# Single replacements in a minibinder against an MgtE domain protein

The target was a magnesium transporter MgtE intracellular domain-containing protein from Geobacteraceae.

Target sequence: MRRMILTLALVFLAFNLSGTLRPWDPAVAAENPGGARVPANDAAALELKRQQLAEKEAALKAKEEALNRLSAQLDARVIELNAAKKGIEASLAAKKKQDDERYKKMIKIYKGLKAEQAGALLNKLDDKMVIEMLNQMDQKTAVKLIPFINQPRVLEWTRLNLGGK

Starting binder sequence: SSHEEDADMIAFLEALIKIVKKNHPPDSSKRRRAINLLRRAKAIAEAEKKLPPEEKNGGASRIITRMLRALIRVLESA

Here is the predicted structure of the unmutated complex.
């Protein structure tokens, strides 16, 4: 309903620019405000131009509406993608925090052991787990364990700490 | 702290000397080459530790890094 009122207002506004105030009056509507008559050949050409302009205006309006709908769909997709990105980042941060807490607990247990006992137990663990525990230990603690850990693991840990120079 | 990092590096190099001695016989050419690299790296780290902070430019760290890469190659060689 409100769109019909706005459409009628635009048409009414255009009609008022031609200088007549009572569009329901047939006598006023029949008069040519400029006082000039259009010749029969010019009247046919003008009517063809009016039809072509009306078709172009309808096509432009349809294209504008399609672009507005596409724009709204893109905006909604951007919001949805940003929400999904935030969800993924939060899930990754939570997993990292959980893993760090797990390693922190394991490190605390091994720090309570003698270095020889801690090394012997570490040698029974997976290579990746040992390297991650050594990375999360303070360096003073890790260095005390090194002589009791399998040499290949110590070399791999050393290589990773040197970086990609 | 720069002094703590130097002490940590020296302690790390000393730990590497210990594990090489544990894993290789005294007559091994591999052990001799590895210990020589580590002793030279340790000497460089000790020399840097004695420098005033304004003279520390990271050159020792680069040399020690290169020597540790060489160490890994020596210990992983057939």
């Amino acid at each position: 309903m409100r769109r019909m009122i706005l459409t009628l207002a635009l048409v009414f506004l255009a009609f008022n620019l031609s200088g007549t105030l009572r569009p329901w009056d047939p006598a006023v509507a029949a008069e040519n405000p400029g006082g000039a008559r259009v010749p029969a050949n010019d009247a046919a050409a003008l009517e063809l131009k009016r039809q072509q302009l009306a078709e172009k205006e309808a096509a432009l309006k349809a294209k504008e509406e399609a672009l507005n709908r596409l724009s709204a769909q893109l905006d909604a997709r951007v919001i949805e993608l940003n929400a999904a990105k935030k969800g993924i980042e939060a899930s990754l941060a939570a997993k990292k925090k959980q893993d760090d807490e797990r390693y922190k607990k394991m490190i605390k247990i091994y720090k309570g052991l003698k270095a020889e006992q801690a090394g012997a137990l570490l040698n029974k663990l997976d290579d990746k787990m040992v390297i991650e525990m050594l990375n999360q230990m303070d360096q003073k603690t890790a260095v005390k364990l090194i002589p009791f850990i399998n040499q290949p693991r110590v070399l791999e840990w050393t290589r990773l700490n040197l970086g990609g120079k | 702290s720069s002094h703590e990092e130097d002490a940590d590096m020296i302690a790390f190099l000393e730990a590497l000397i210990k594990i090489v001695k544990k894993n290789h016989p005294p007559d091994s050419s591999k052990r001799r080459r590895a210990i020589n690299l580590l002793r030279r790296a340790k000497a460089i780290a000790e020399a840097e530790k004695k420098l005033p902070p304004e003279e520390k430019n990271g050159g020792a760290s680069r040399i020690i890094t290169r020597m540790l890469r060489a160490l890994i190659r020596v210990l992983e060689s057939a």

All structures and effects on binding reported here were computed, and none was measured.

1. With D8I, the predicted affinity of the binder for the target rose above that of the starting design, which served as the first reference. In helix 1 of the binder, D8 had rested against target Q139. The isoleucine kept that contact and also reached target K140. The gain may have come from the added nonpolar surface, or simply from removing an aspartate, which is costly to shield from water and sits poorly in a helix. This mutant became the reference.

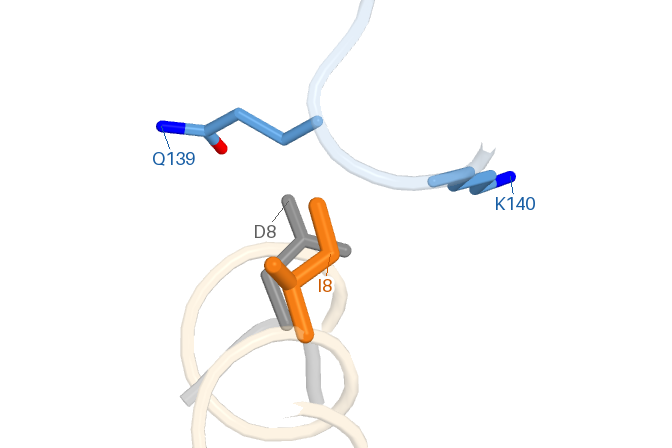
D8I beside target Q139 and K140, with the old side chain in gray, the new one in orange and target residues in blue. Throughout, dashed lines are the polar contacts of just the one model drawn; the text follows the consensus of the predictions, so the two can differ.

2. By the model's reckoning, the T65I mutant was a weaker binder than the reference. T65, in binder helix 3, had only grazed target L162. The isoleucine lay more fully against that leucine, but binder R69 stopped packing against it. The new contact may therefore have come at the expense of a more useful one. T65 was retained.

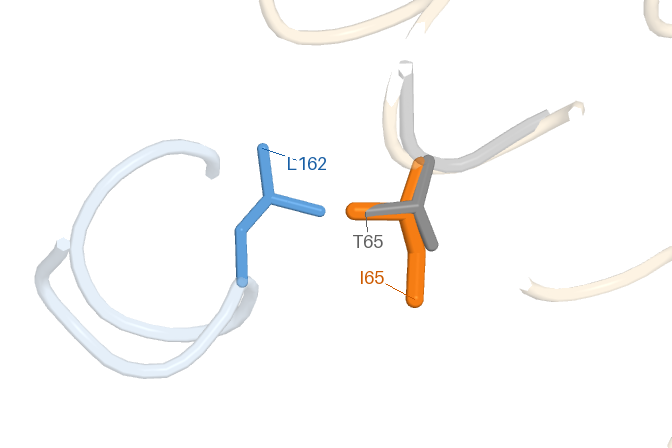
The T65I replacement next to target L162.

3. When V20L was applied to the binder, predicted binding went down sharply. V20, in helix 1, had made only marginal contact with target Q151, and the mutant could not be placed on the target with confidence. Such a faint contact did not explain so large a loss. One possibility was that the longer leucine disturbed the binder's own packing near the end of the helix. The reference was unchanged.

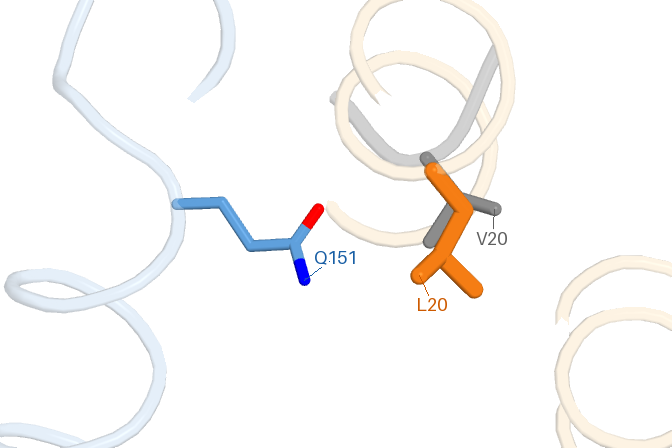
The V20L replacement with target Q151.

4. With A15F, the computed affinity fell steeply. A15, in binder helix 1, had sat against target I146 and P147, whereas the mutant gave no reliable bound arrangement. Alanine lets two helices approach closely, and a phenyl ring probably found no room between them. The alanine was kept.

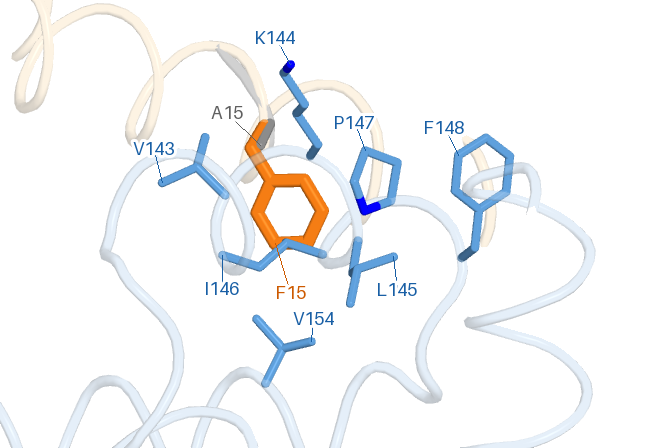
A15F laid onto the earlier design's pose, near target residues including V143, I146, P147 and V154.

5. The model rated the S61K mutant a stronger binder than the reference. Neither serine nor lysine at this position in binder helix 3 made a lasting contact with the target, so the contacts did not account for the gain. Lysine favors a helix more than serine does and adds a positive charge, and either property could have acted indirectly. S61K was carried forward together with D8I.

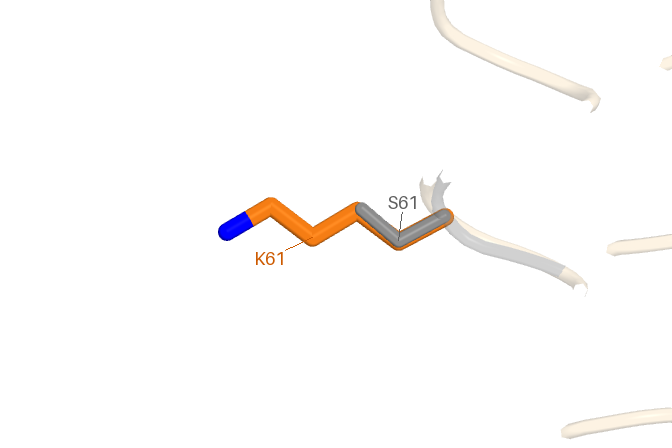
The S61K replacement, with no target residue near enough to be drawn.

6. Once H24N was introduced, modelled binding went down. H24, in the loop after binder helix 1, had formed a hydrogen bond to target Q151, and the asparagine did so too. Nearby, binder I19 gained a contact with target P147 and lost its contact with target V154. Keeping the hydrogen bond was thus not enough, and the histidine ring may have helped to seat this end of the helix. The replacement was dropped.

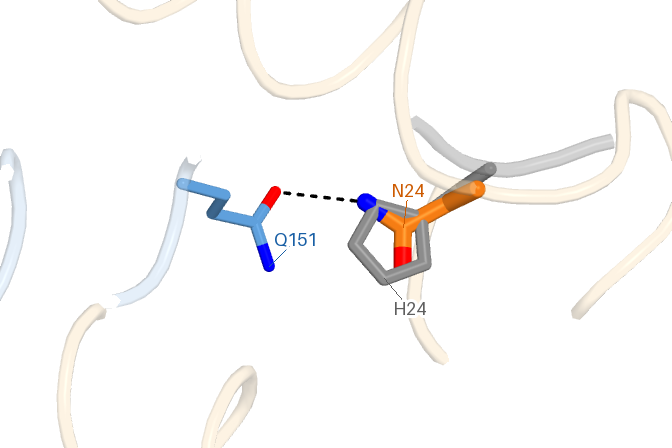
The H24N replacement beside target Q151.

7. With E76Y, the predicted affinity dropped far below that of the reference. E76, near the end of binder helix 3, had formed a salt bridge with target R159. The tyrosine leaned on target L155, but had no negative charge to offer the arginine. The charge pair appeared to be worth much more than the packing of an aromatic ring, and E76 stayed.

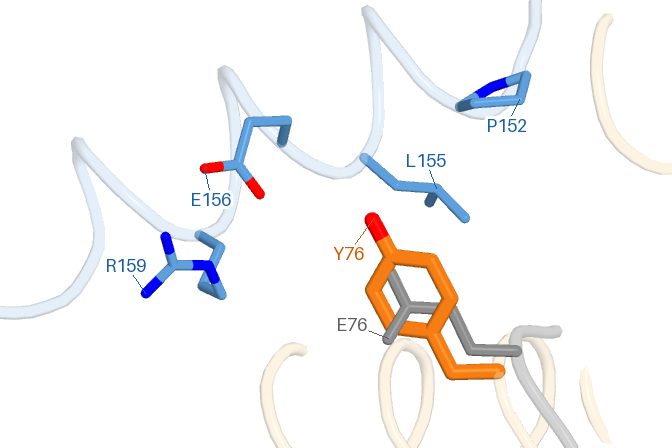
E76Y among target P152, L155, E156 and R159.

8. By the calculation, the I72R mutant was a much weaker binder than the reference. I72, in binder helix 3, had nestled against target T158 and R159. With arginine there, the model found no convincing complex. The replacement put a long, positively charged side chain beside the target's own arginine, so repulsion and the loss of compact nonpolar packing were both plausible causes. It was not kept.

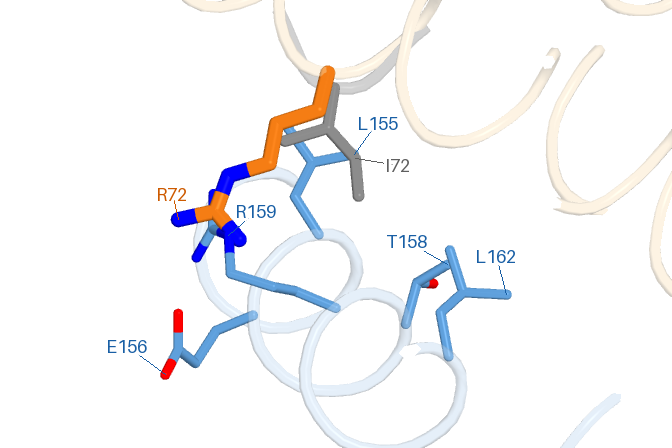
I72R laid onto the earlier design's pose, with target L155, E156, T158, R159 and L162.

9. When L68I was applied, predicted binding stayed about flat. At this position in binder helix 3, leucine and isoleucine both lay against target L162. The two side chains have the same size and differ in where they branch, which suggested that this hydrophobic contact tolerated a modest change of shape. The reference kept L68.

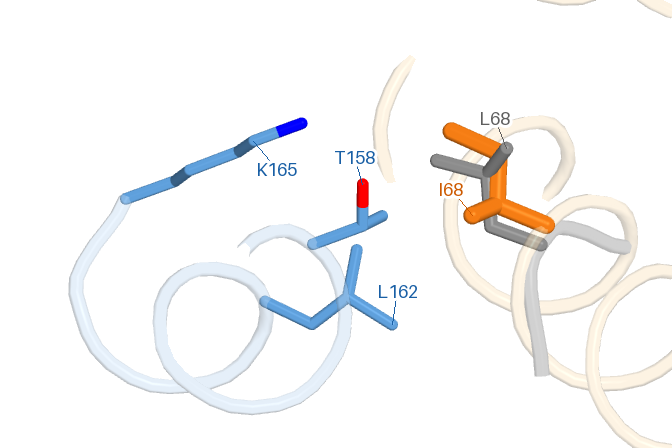
L68I near target T158, L162 and K165.

10. With I19M, the modelled affinity rose. I19, in binder helix 1, had contacted target Q151 and V154, and the methionine held both while extending to target I146. Elsewhere, binder A15 gained a contact with target V143 and binder K22 with target P147, while binder F12 lost touch with target W157. The flexible, unbranched side chain probably fitted this largely nonpolar surface better and let the helix settle a little differently. I19M joined D8I and S61K in the reference.

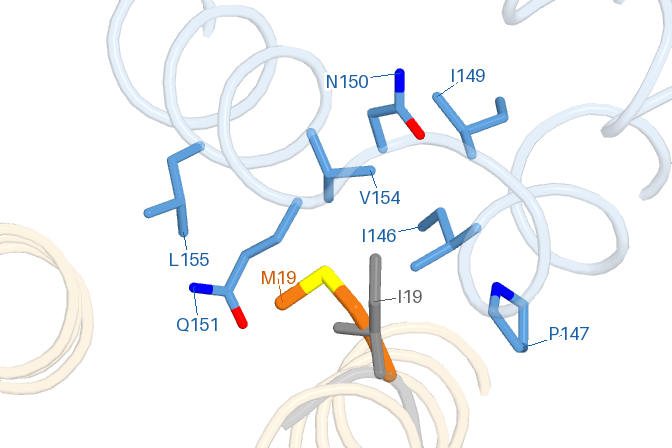
I19M among target residues including I146, P147, Q151 and V154.

11. In the model's estimate, the T65W mutant was about as good a binder as the reference. In this reference, T65 of binder helix 3 rested on target L162. The tryptophan covered both L162 and its neighbor G163, and binder K22 gained a hydrogen bond to the backbone of target P147. There seemed to be room for a large ring at this edge of the site, but the added contacts brought no clear benefit. T65 was left in place.

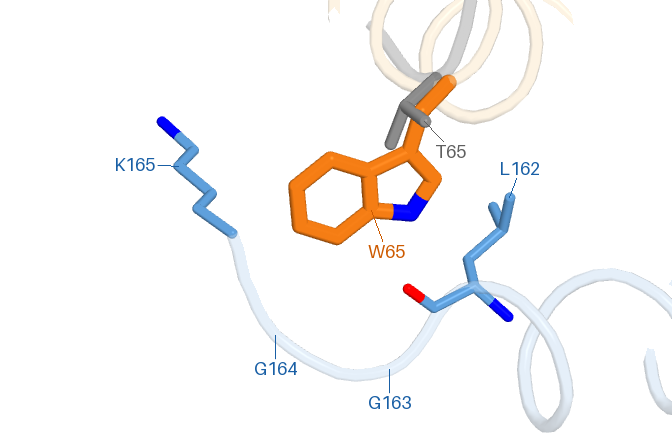
T65W alongside target L162, G163, G164 and K165.

12. When L68S was made, computed binding went down by a wide margin. Binder L68 had packed against target L162, and no trustworthy placement emerged for the serine mutant. Since isoleucine had been tolerated here, the likely requirement was nonpolar bulk, which a small polar serine could not supply to the target or to the binder's own core. The mutant was set aside.

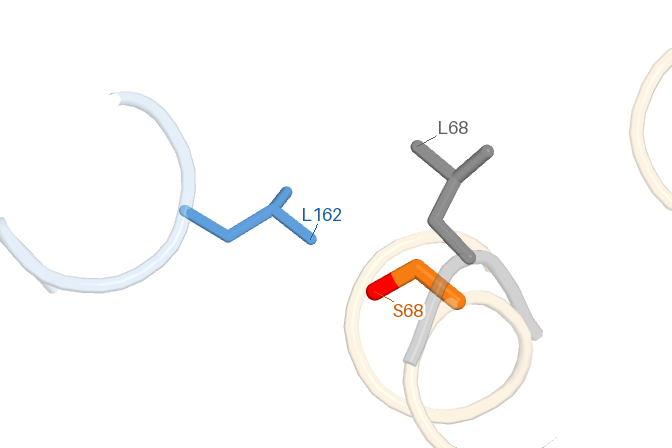
L68S laid onto the earlier design's pose, next to target L162.

13. With K22W, the predicted affinity fell. K22, late in binder helix 1, had lain along target P147 and F148. The tryptophan only brushed P147 and no longer reached F148. Lysine can pack through the flexible carbon chain that carries its charge, and the rigid indole apparently could not follow the same surface. K22 was retained.

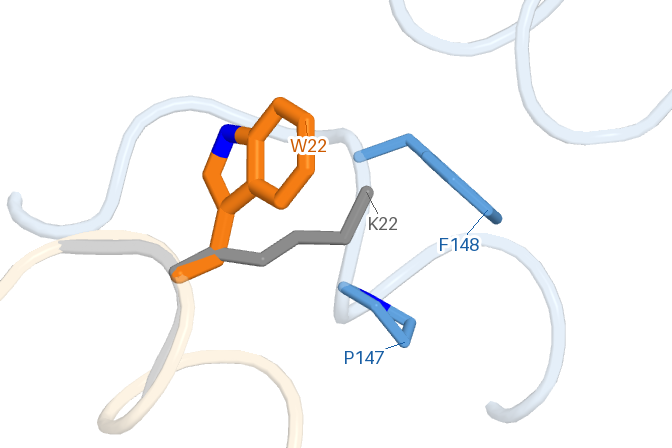
K22W beside target P147 and F148.

14. The model judged the L75N mutant a far weaker binder than the reference. L75, in binder helix 3, had sat against target L155. The asparagine still touched L155 and added a hydrogen bond to target Q151, but binder R69 lost its packing against target L162, as did binder I72 against target T158. The hydrogen bond apparently did not repay the loss of a leucine pair and the looser fit along the helix. L75 stayed.

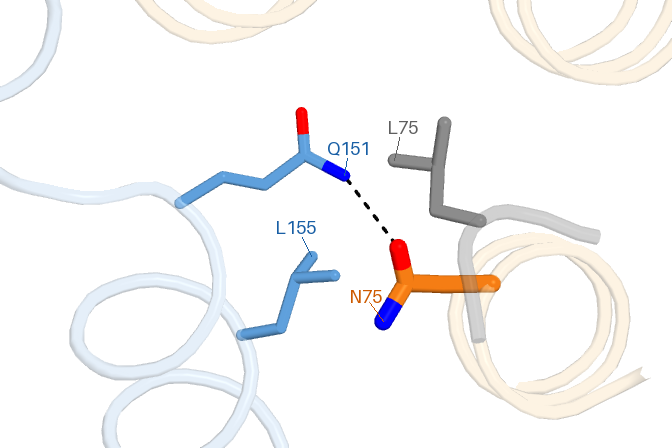
L75N with target Q151 and L155.

15. When I8A was applied, predicted binding remained roughly level. Both side chains at this position in binder helix 1 met target Q139, although binder A15 lost its contact with target P147 in the mutant. The earlier contact between I8 and target K140 was already absent from the reference. That alanine did about as well suggested that D8I had helped more by removing the aspartate than by adding bulk. The reference kept I8.

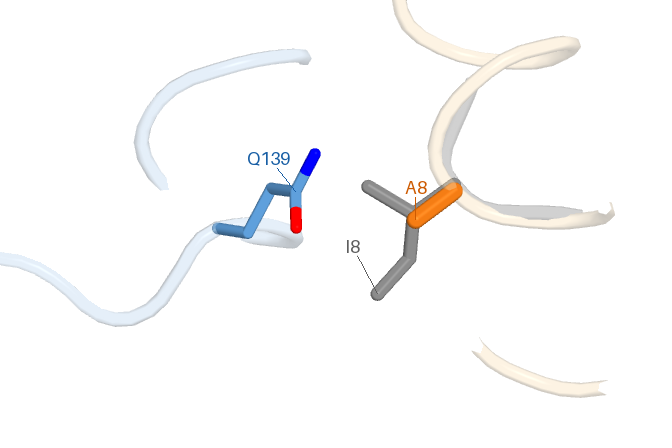
The I8A replacement next to target Q139.

The best design of the series carried D8I, I19M and S61K. It was predicted to bind far better than the starting design, and its interface was modelled with confidence.

Final binder sequence: SSHEEDAIMIAFLEALIKMVKKNHPPDSSKRRRAINLLRRAKAIAEAEKKLPPEEKNGGAKRIITRMLRALIRVLESA

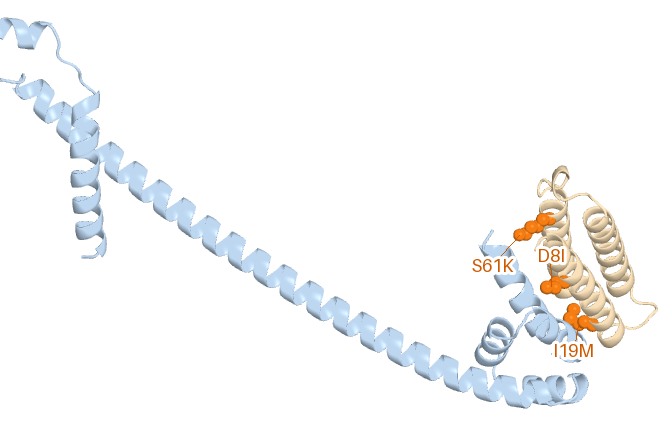
The whole final complex, with the target in pale blue, the binder in pale orange and the side chains changed by D8I, I19M and S61K as orange spheres.

For this target, the predictions favored two binder helices presenting well-fitted, mostly nonpolar side chains. On helix 1, they favored a small residue at 15, facing target V143, I146 and P147, and a flexible methionine at 19, reaching target I146, Q151 and V154. Lysine was preferred to tryptophan at binder position 22, and histidine to asparagine at 24 as the partner of target Q151. Binder F12 also lay in the interface, against target V143, I146 and T158, but was never varied. Binder position 8 did about equally well with isoleucine or alanine.

On helix 3, the predictions favored aliphatic side chains at 68, 72 and 75, covering target L162, T158 and L155 respectively, and a glutamate at 76 to pair with target R159. Binder R69, also unvaried, hydrogen-bonded to the backbone of target L162. Lysine was preferred to serine at binder position 61 despite making no steady contact.

The largest predicted losses came from enlarging binder A15 or V20, placing a polar or charged residue at 68, 72 or 75, and giving up the salt bridge at 76. Aspartate at 8 was also disfavored, and larger side chains at 65 brought a loss or no clear gain.